The target is a bacterial DUF6883 domain-containing protein.

Target sequence: MKLPDVEKAEIHEAKIIRYLLSTTHRAGKSKASFFMEFGFDPERWEELARALKQHAMDNELTQEERTTFGTRYVIEGRLKAPNGTWLNIRTAWFIDREGDAPRFITAHPLRRRRS

Starting minibinder sequence: REREARQRGLRELVLELAEARLADDPDGREPVRNIVNDPRLFELLVRVVLGEDDDEFEPEEVEEVELLFSFFPEEDVDRFERVLQ

All structures and outcomes described here are predictions from a structural model, and none has been measured.

The first step changed the binder's E to R at position 66, in helix 4, and was computed to be unfavorable. The glutamate had hydrogen-bonded to the target's Y19 and rested against Y19 and T106. With arginine, the binder could not be placed reliably, perhaps because a long, positive side chain fit poorly near the target's K15.

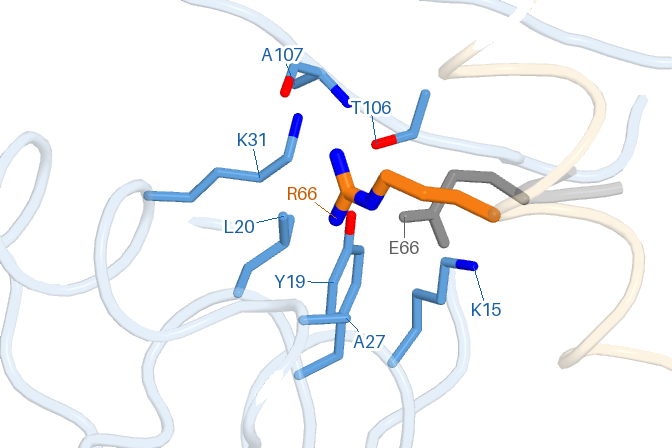
E to R at position 66, overlaid on the earlier pose, with the old side chain in gray, the new one in orange and target residues, including K15, Y19 and T106, in blue. Each close-up shows one of several predicted models, with close polar atoms joined by dashes; the text follows the consensus of the predictions, so the two can differ.

Changing E to G at position 63, also in helix 4, was disfavored by the calculation. This glutamate had formed a salt bridge with the target's R90, hydrogen-bonded to its H108 and packed against its A92 and H108. Glycine has no side chain to do any of that, and the binder's placement became uncertain.

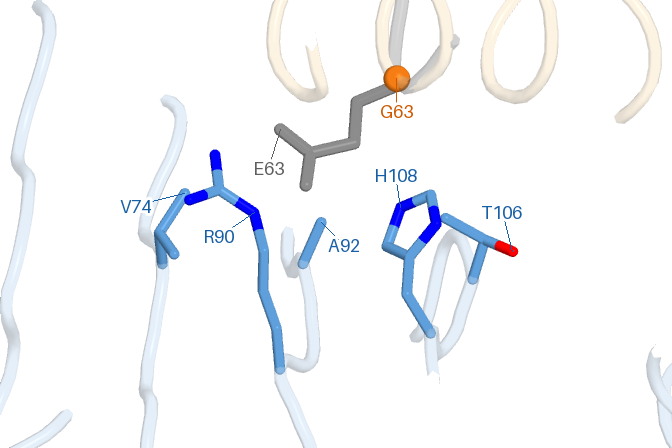
E to G at position 63, overlaid on the earlier pose, near target residues R90, A92 and H108.

With E to H at position 66, the modelled interface improved. Histidine stayed against the target's Y19 and hydrogen-bonded to its K15 instead of Y19. A compact, polar ring may suit a site that offers both an aromatic surface and hydrogen-bond partners. This became the best design so far.

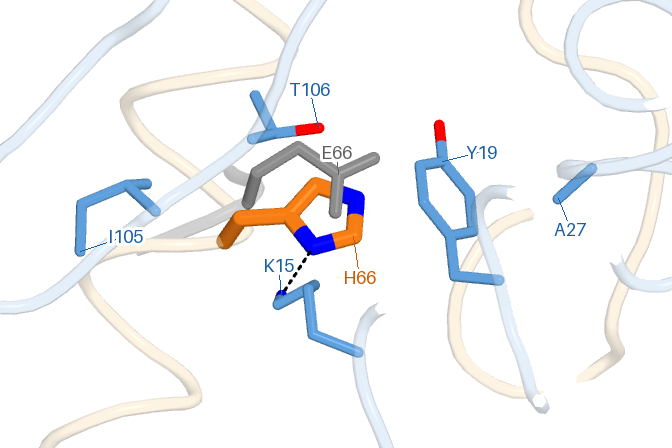
E to H at position 66, near target residues K15, Y19 and T106.

Next came P to Y at position 31, in helix 2, which was strongly disfavored. The proline had sat against the target's F69. The variant had no dependable bound arrangement, so its contacts could not explain the result, and proline stayed.

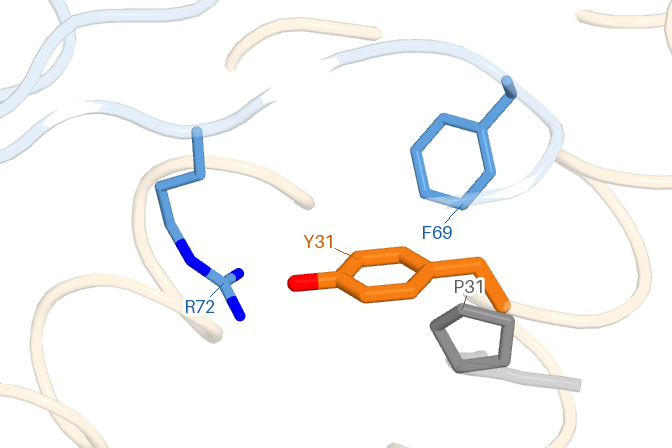
P to Y at position 31, with target residues F69 and R72.

The calculation favored G to K at position 28, in the same helix, and the change was kept. Glycine had only grazed the target's F69, whereas lysine lay against that ring and formed a salt bridge with the target's D96. Its long hydrocarbon stem and charged tip seem well matched to this pair. The binder's D27 also gained contacts with the target's F69 and R97, and its L67 reached that same F69, although its F71 left the target's F94.

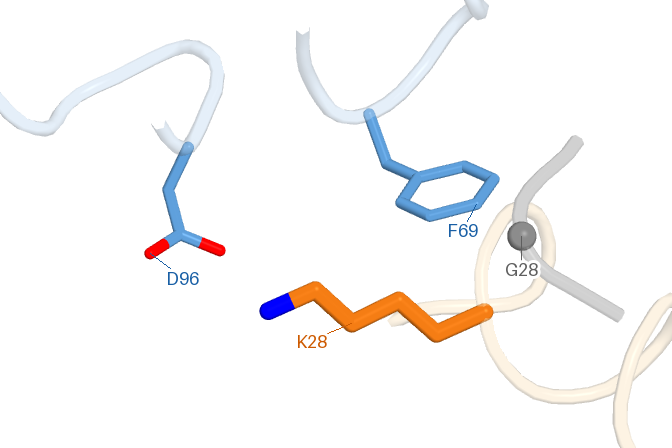
G to K at position 28, with target residues F69 and D96.

The modelled interface deteriorated sharply with E to N at position 63. Glutamate had been pairing with the target's R72 and R90 while hydrogen-bonding to its H108. Asparagine is shorter and neutral, so it probably could not replace those interactions, and no clear binding position emerged.

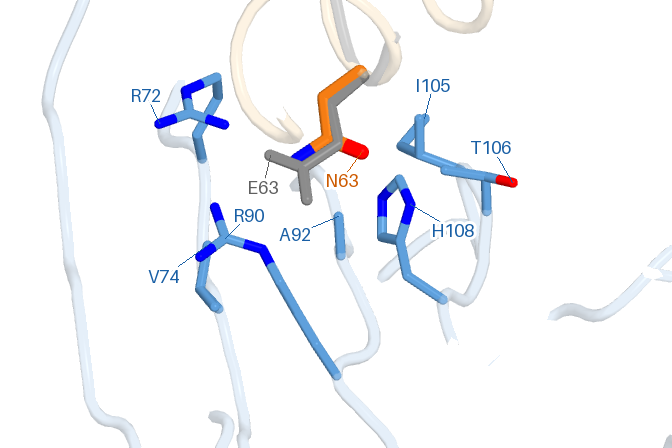
E to N at position 63, overlaid on the earlier pose, near target residues R72, R90 and H108.

A change of H to N at position 66 was computed to be unfavorable. Asparagine kept the hydrogen bond to the target's K15 and the packing against its Y19 and T106. The contacts therefore did not explain the difference, though histidine's ring may cover that surface more fully.

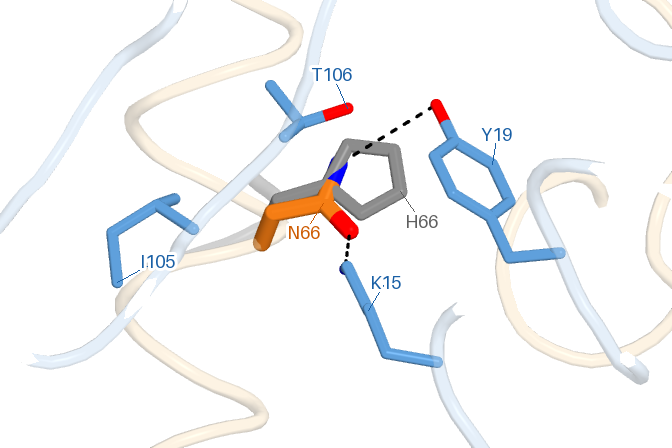
H to N at position 66, beside target residues K15, Y19 and T106.

Changing the binder's F to L at position 69, in helix 4, was favored by the calculation and carried forward. Neither side chain made a lasting contact with the target. Any benefit may have come from within the binder, but the contacts left the reason open.

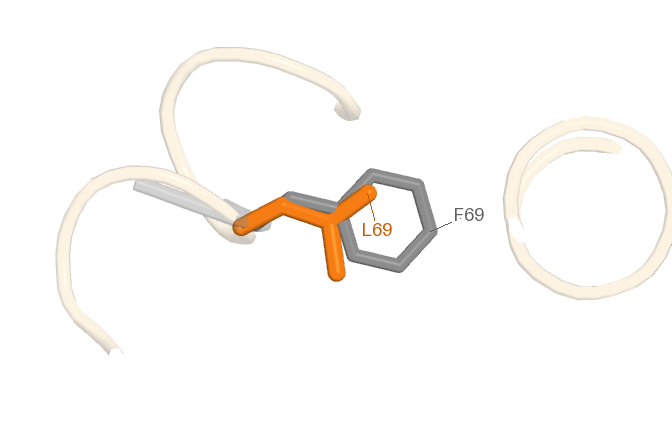
F to L at binder position 69, with no target residue near enough to be drawn.

The next step, H to D at position 66, was disfavored. Aspartate made a salt bridge with the target's K15 and a hydrogen bond to its T106, but gave up histidine's packing against its Y19 and I105. Elsewhere, the binder's D25 gained a salt bridge with the target's R97, while the binder's V48 and L67 lost touch with the target's Y19 and F69, respectively. The added charge pairs apparently did not repay the lost packing.

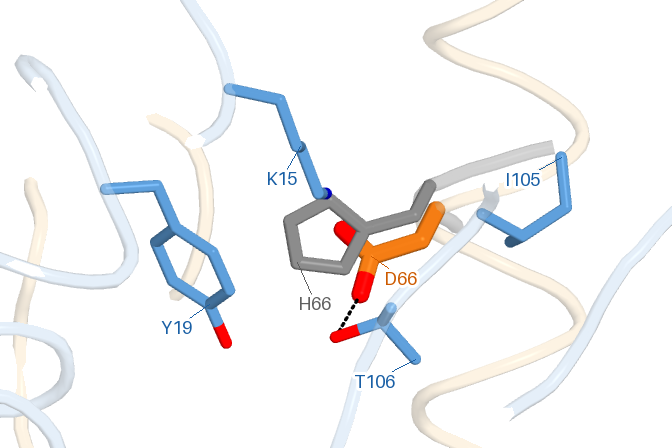
H to D at position 66, among target residues K15, Y19, I105 and T106.

Changing K to R at position 28 was computed to be about neutral. Arginine preserved the contacts with the target's F69 and D96, adding a hydrogen bond to the backbone of that F69 and a salt bridge with the target's E98. It also came close to the target's positive R97, which may have offset those gains. Lysine stayed.

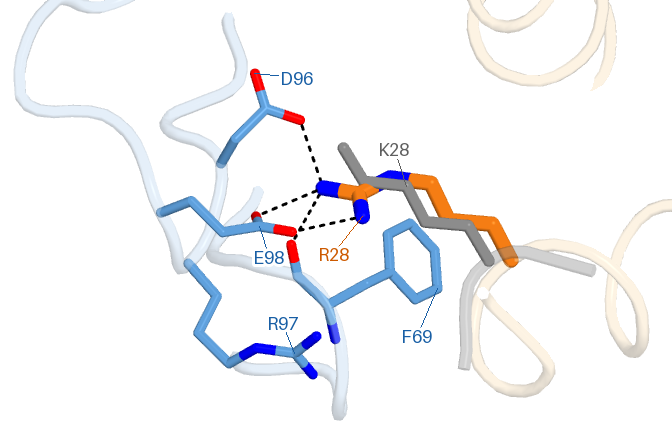
K to R at position 28, with target residues F69, D96, R97 and E98.

The modelled interface fared much the same with P to N at position 59, in helix 4. Both residues leaned on the target's R90 and H108, and asparagine added a hydrogen bond to H108. Meanwhile, the binder's H66 lost a backbone hydrogen bond with the target's K15, and the binder's L67 left the target's F69. These effects may have cancelled, and proline was retained.

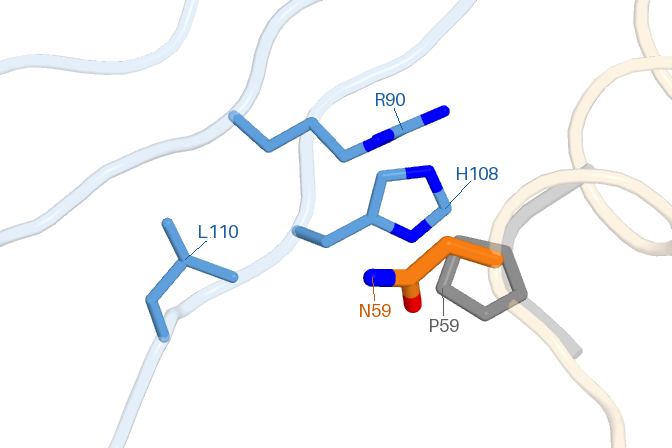
P to N at position 59, near target residues R90, H108 and L110.

Next door, E to V at position 60 was neither favored nor disfavored, and was not kept. Glutamate's salt bridge with the target's R90 gave way to glancing contact with its R72 and R90. That bridge seemed dispensable, possibly because the binder's E63 also engaged the target's R90.

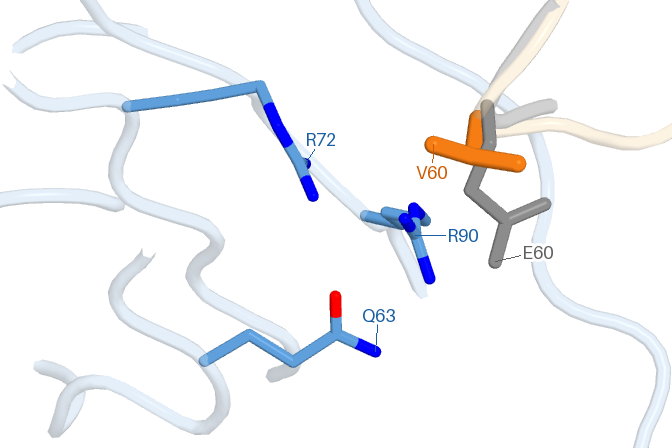
E to V at position 60, with target residues Q63, R72 and R90.

The calculation strongly disfavored K to Q at position 28. Glutamine still lay against the target's F69 but could not form the salt bridge with its D96. Since arginine had done about as well as lysine, positive charge was probably what mattered here.

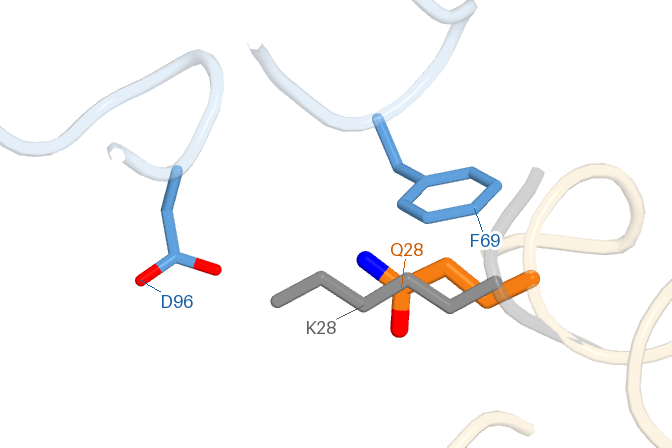
K to Q at position 28, beside target residues F69 and D96.

With L to F at position 67, in helix 4, the modelled interface deteriorated. Leucine had nestled against the target's hydrophobic F69, F94 and I105. Phenylalanine kept these and reached the target's R72, which also paired with the binder's E64. However, the binder's D27 and F71 lost their packing against the target's T68 and F69, respectively, suggesting that the larger ring disturbed the surrounding fit.

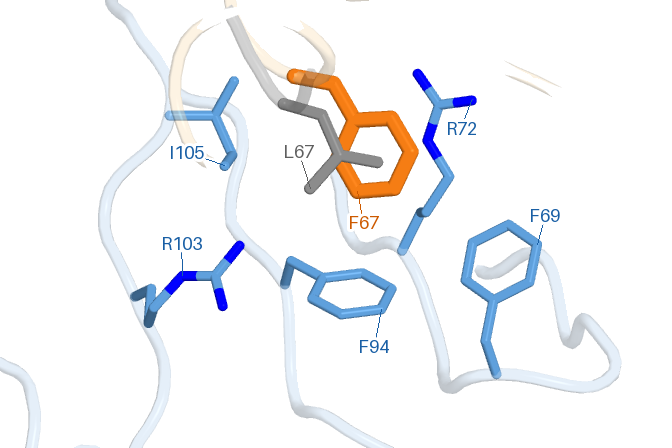
L to F at position 67, among target residues F69, R72, F94 and I105.

The change of P to Y at position 31 was then tried on the best design so far, where it was computed to be favorable and was kept. Tyrosine maintained contact with the target's F69 and extended to its R72, both packing against it and hydrogen-bonding to it. Since the earlier, strongly disfavored attempt, the binder had acquired K28 and L69. The lysine may have steadied helix 2 enough for tyrosine to fit, but no variant separated the roles of those two changes.

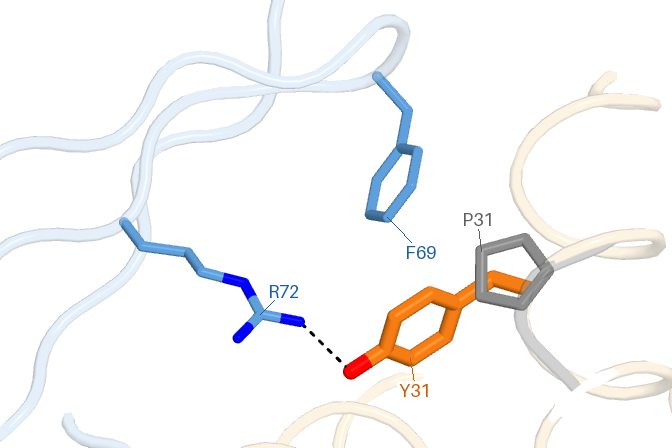
P to Y at position 31, beside target residues F69 and R72.

Changing E to L at position 63 was computed to be highly unfavorable. Leucine touched the target's R72 and A92 but offered neither the salt bridge with its R90 nor the hydrogen bond to its H108. The binder's Y31 also lost its hold on the target's R72. Together with glycine and asparagine, this pointed to a need for glutamate's charge and reach.

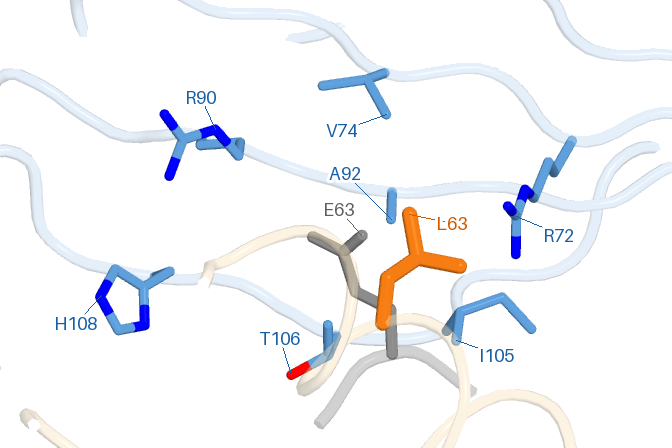
E to L at position 63, near target residues R72, R90, A92 and H108.

The modelled interface deteriorated greatly with L to W at position 67. Tryptophan stayed against the target's F94 and reached its R72 and I105, but lost its F69. The binder's S70 also stopped packing against the target's R103. As with phenylalanine, the side chain was probably too bulky for this patch.

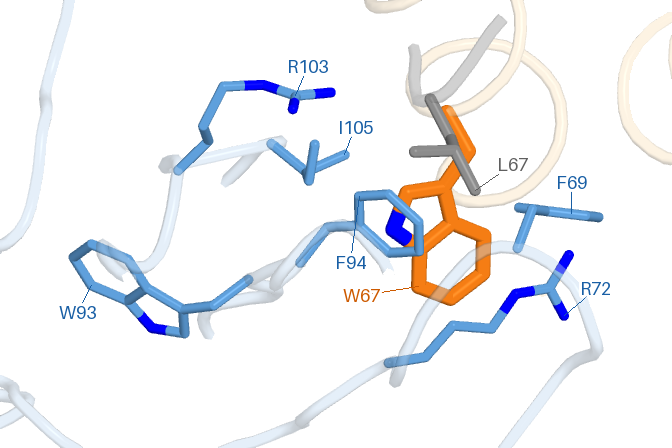
L to W at position 67, among target residues F69, R72, F94, R103 and I105.

The best design overall combined G to K at position 28, P to Y at position 31, E to H at position 66 and F to L at position 69. The calculation strongly favored it over the start, and its interface was predicted with confidence.

Final sequence: REREARQRGLRELVLELAEARLADDPDKREYVRNIVNDPRLFELLVRVVLGEDDDEFEPEEVEEVHLLLSFFPEEDVDRFERVLQ

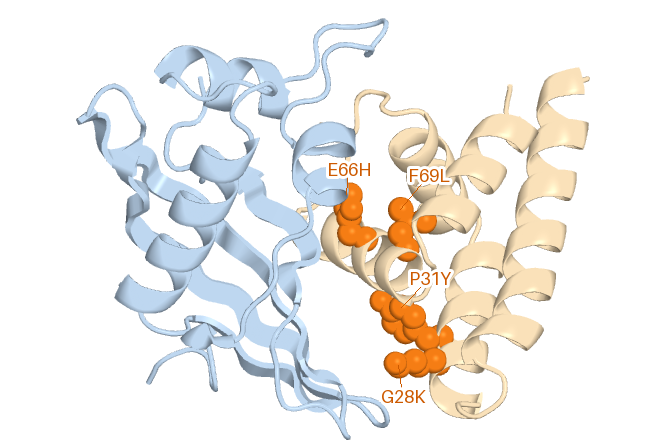
The final complex, with the target in pale blue, the binder in pale orange and the side chains that differ from the start as orange spheres.

Against this target, the predictions favor a binder whose helix 4 presents glutamate at position 63 to the target's R90 and H108, histidine at 66 to its Y19, I105 and T106, and leucine at 67 to its F69 and F94. In helix 2, they favor a long, positive side chain at 28 that spans the target's F69 and D96. Tyrosine at 31 adds contact with the target's R72, but was favored only with the binder's K28 and L69 in place. Leucine is preferred to phenylalanine at binder position 69 despite having no steady partner on the target, and positions 59 and 60 appear more forgiving.

The predictions argue against glycine, asparagine or leucine at binder position 63, glutamine at 28, large aromatic rings at 67, and arginine, asparagine or an acidic residue in place of histidine at 66.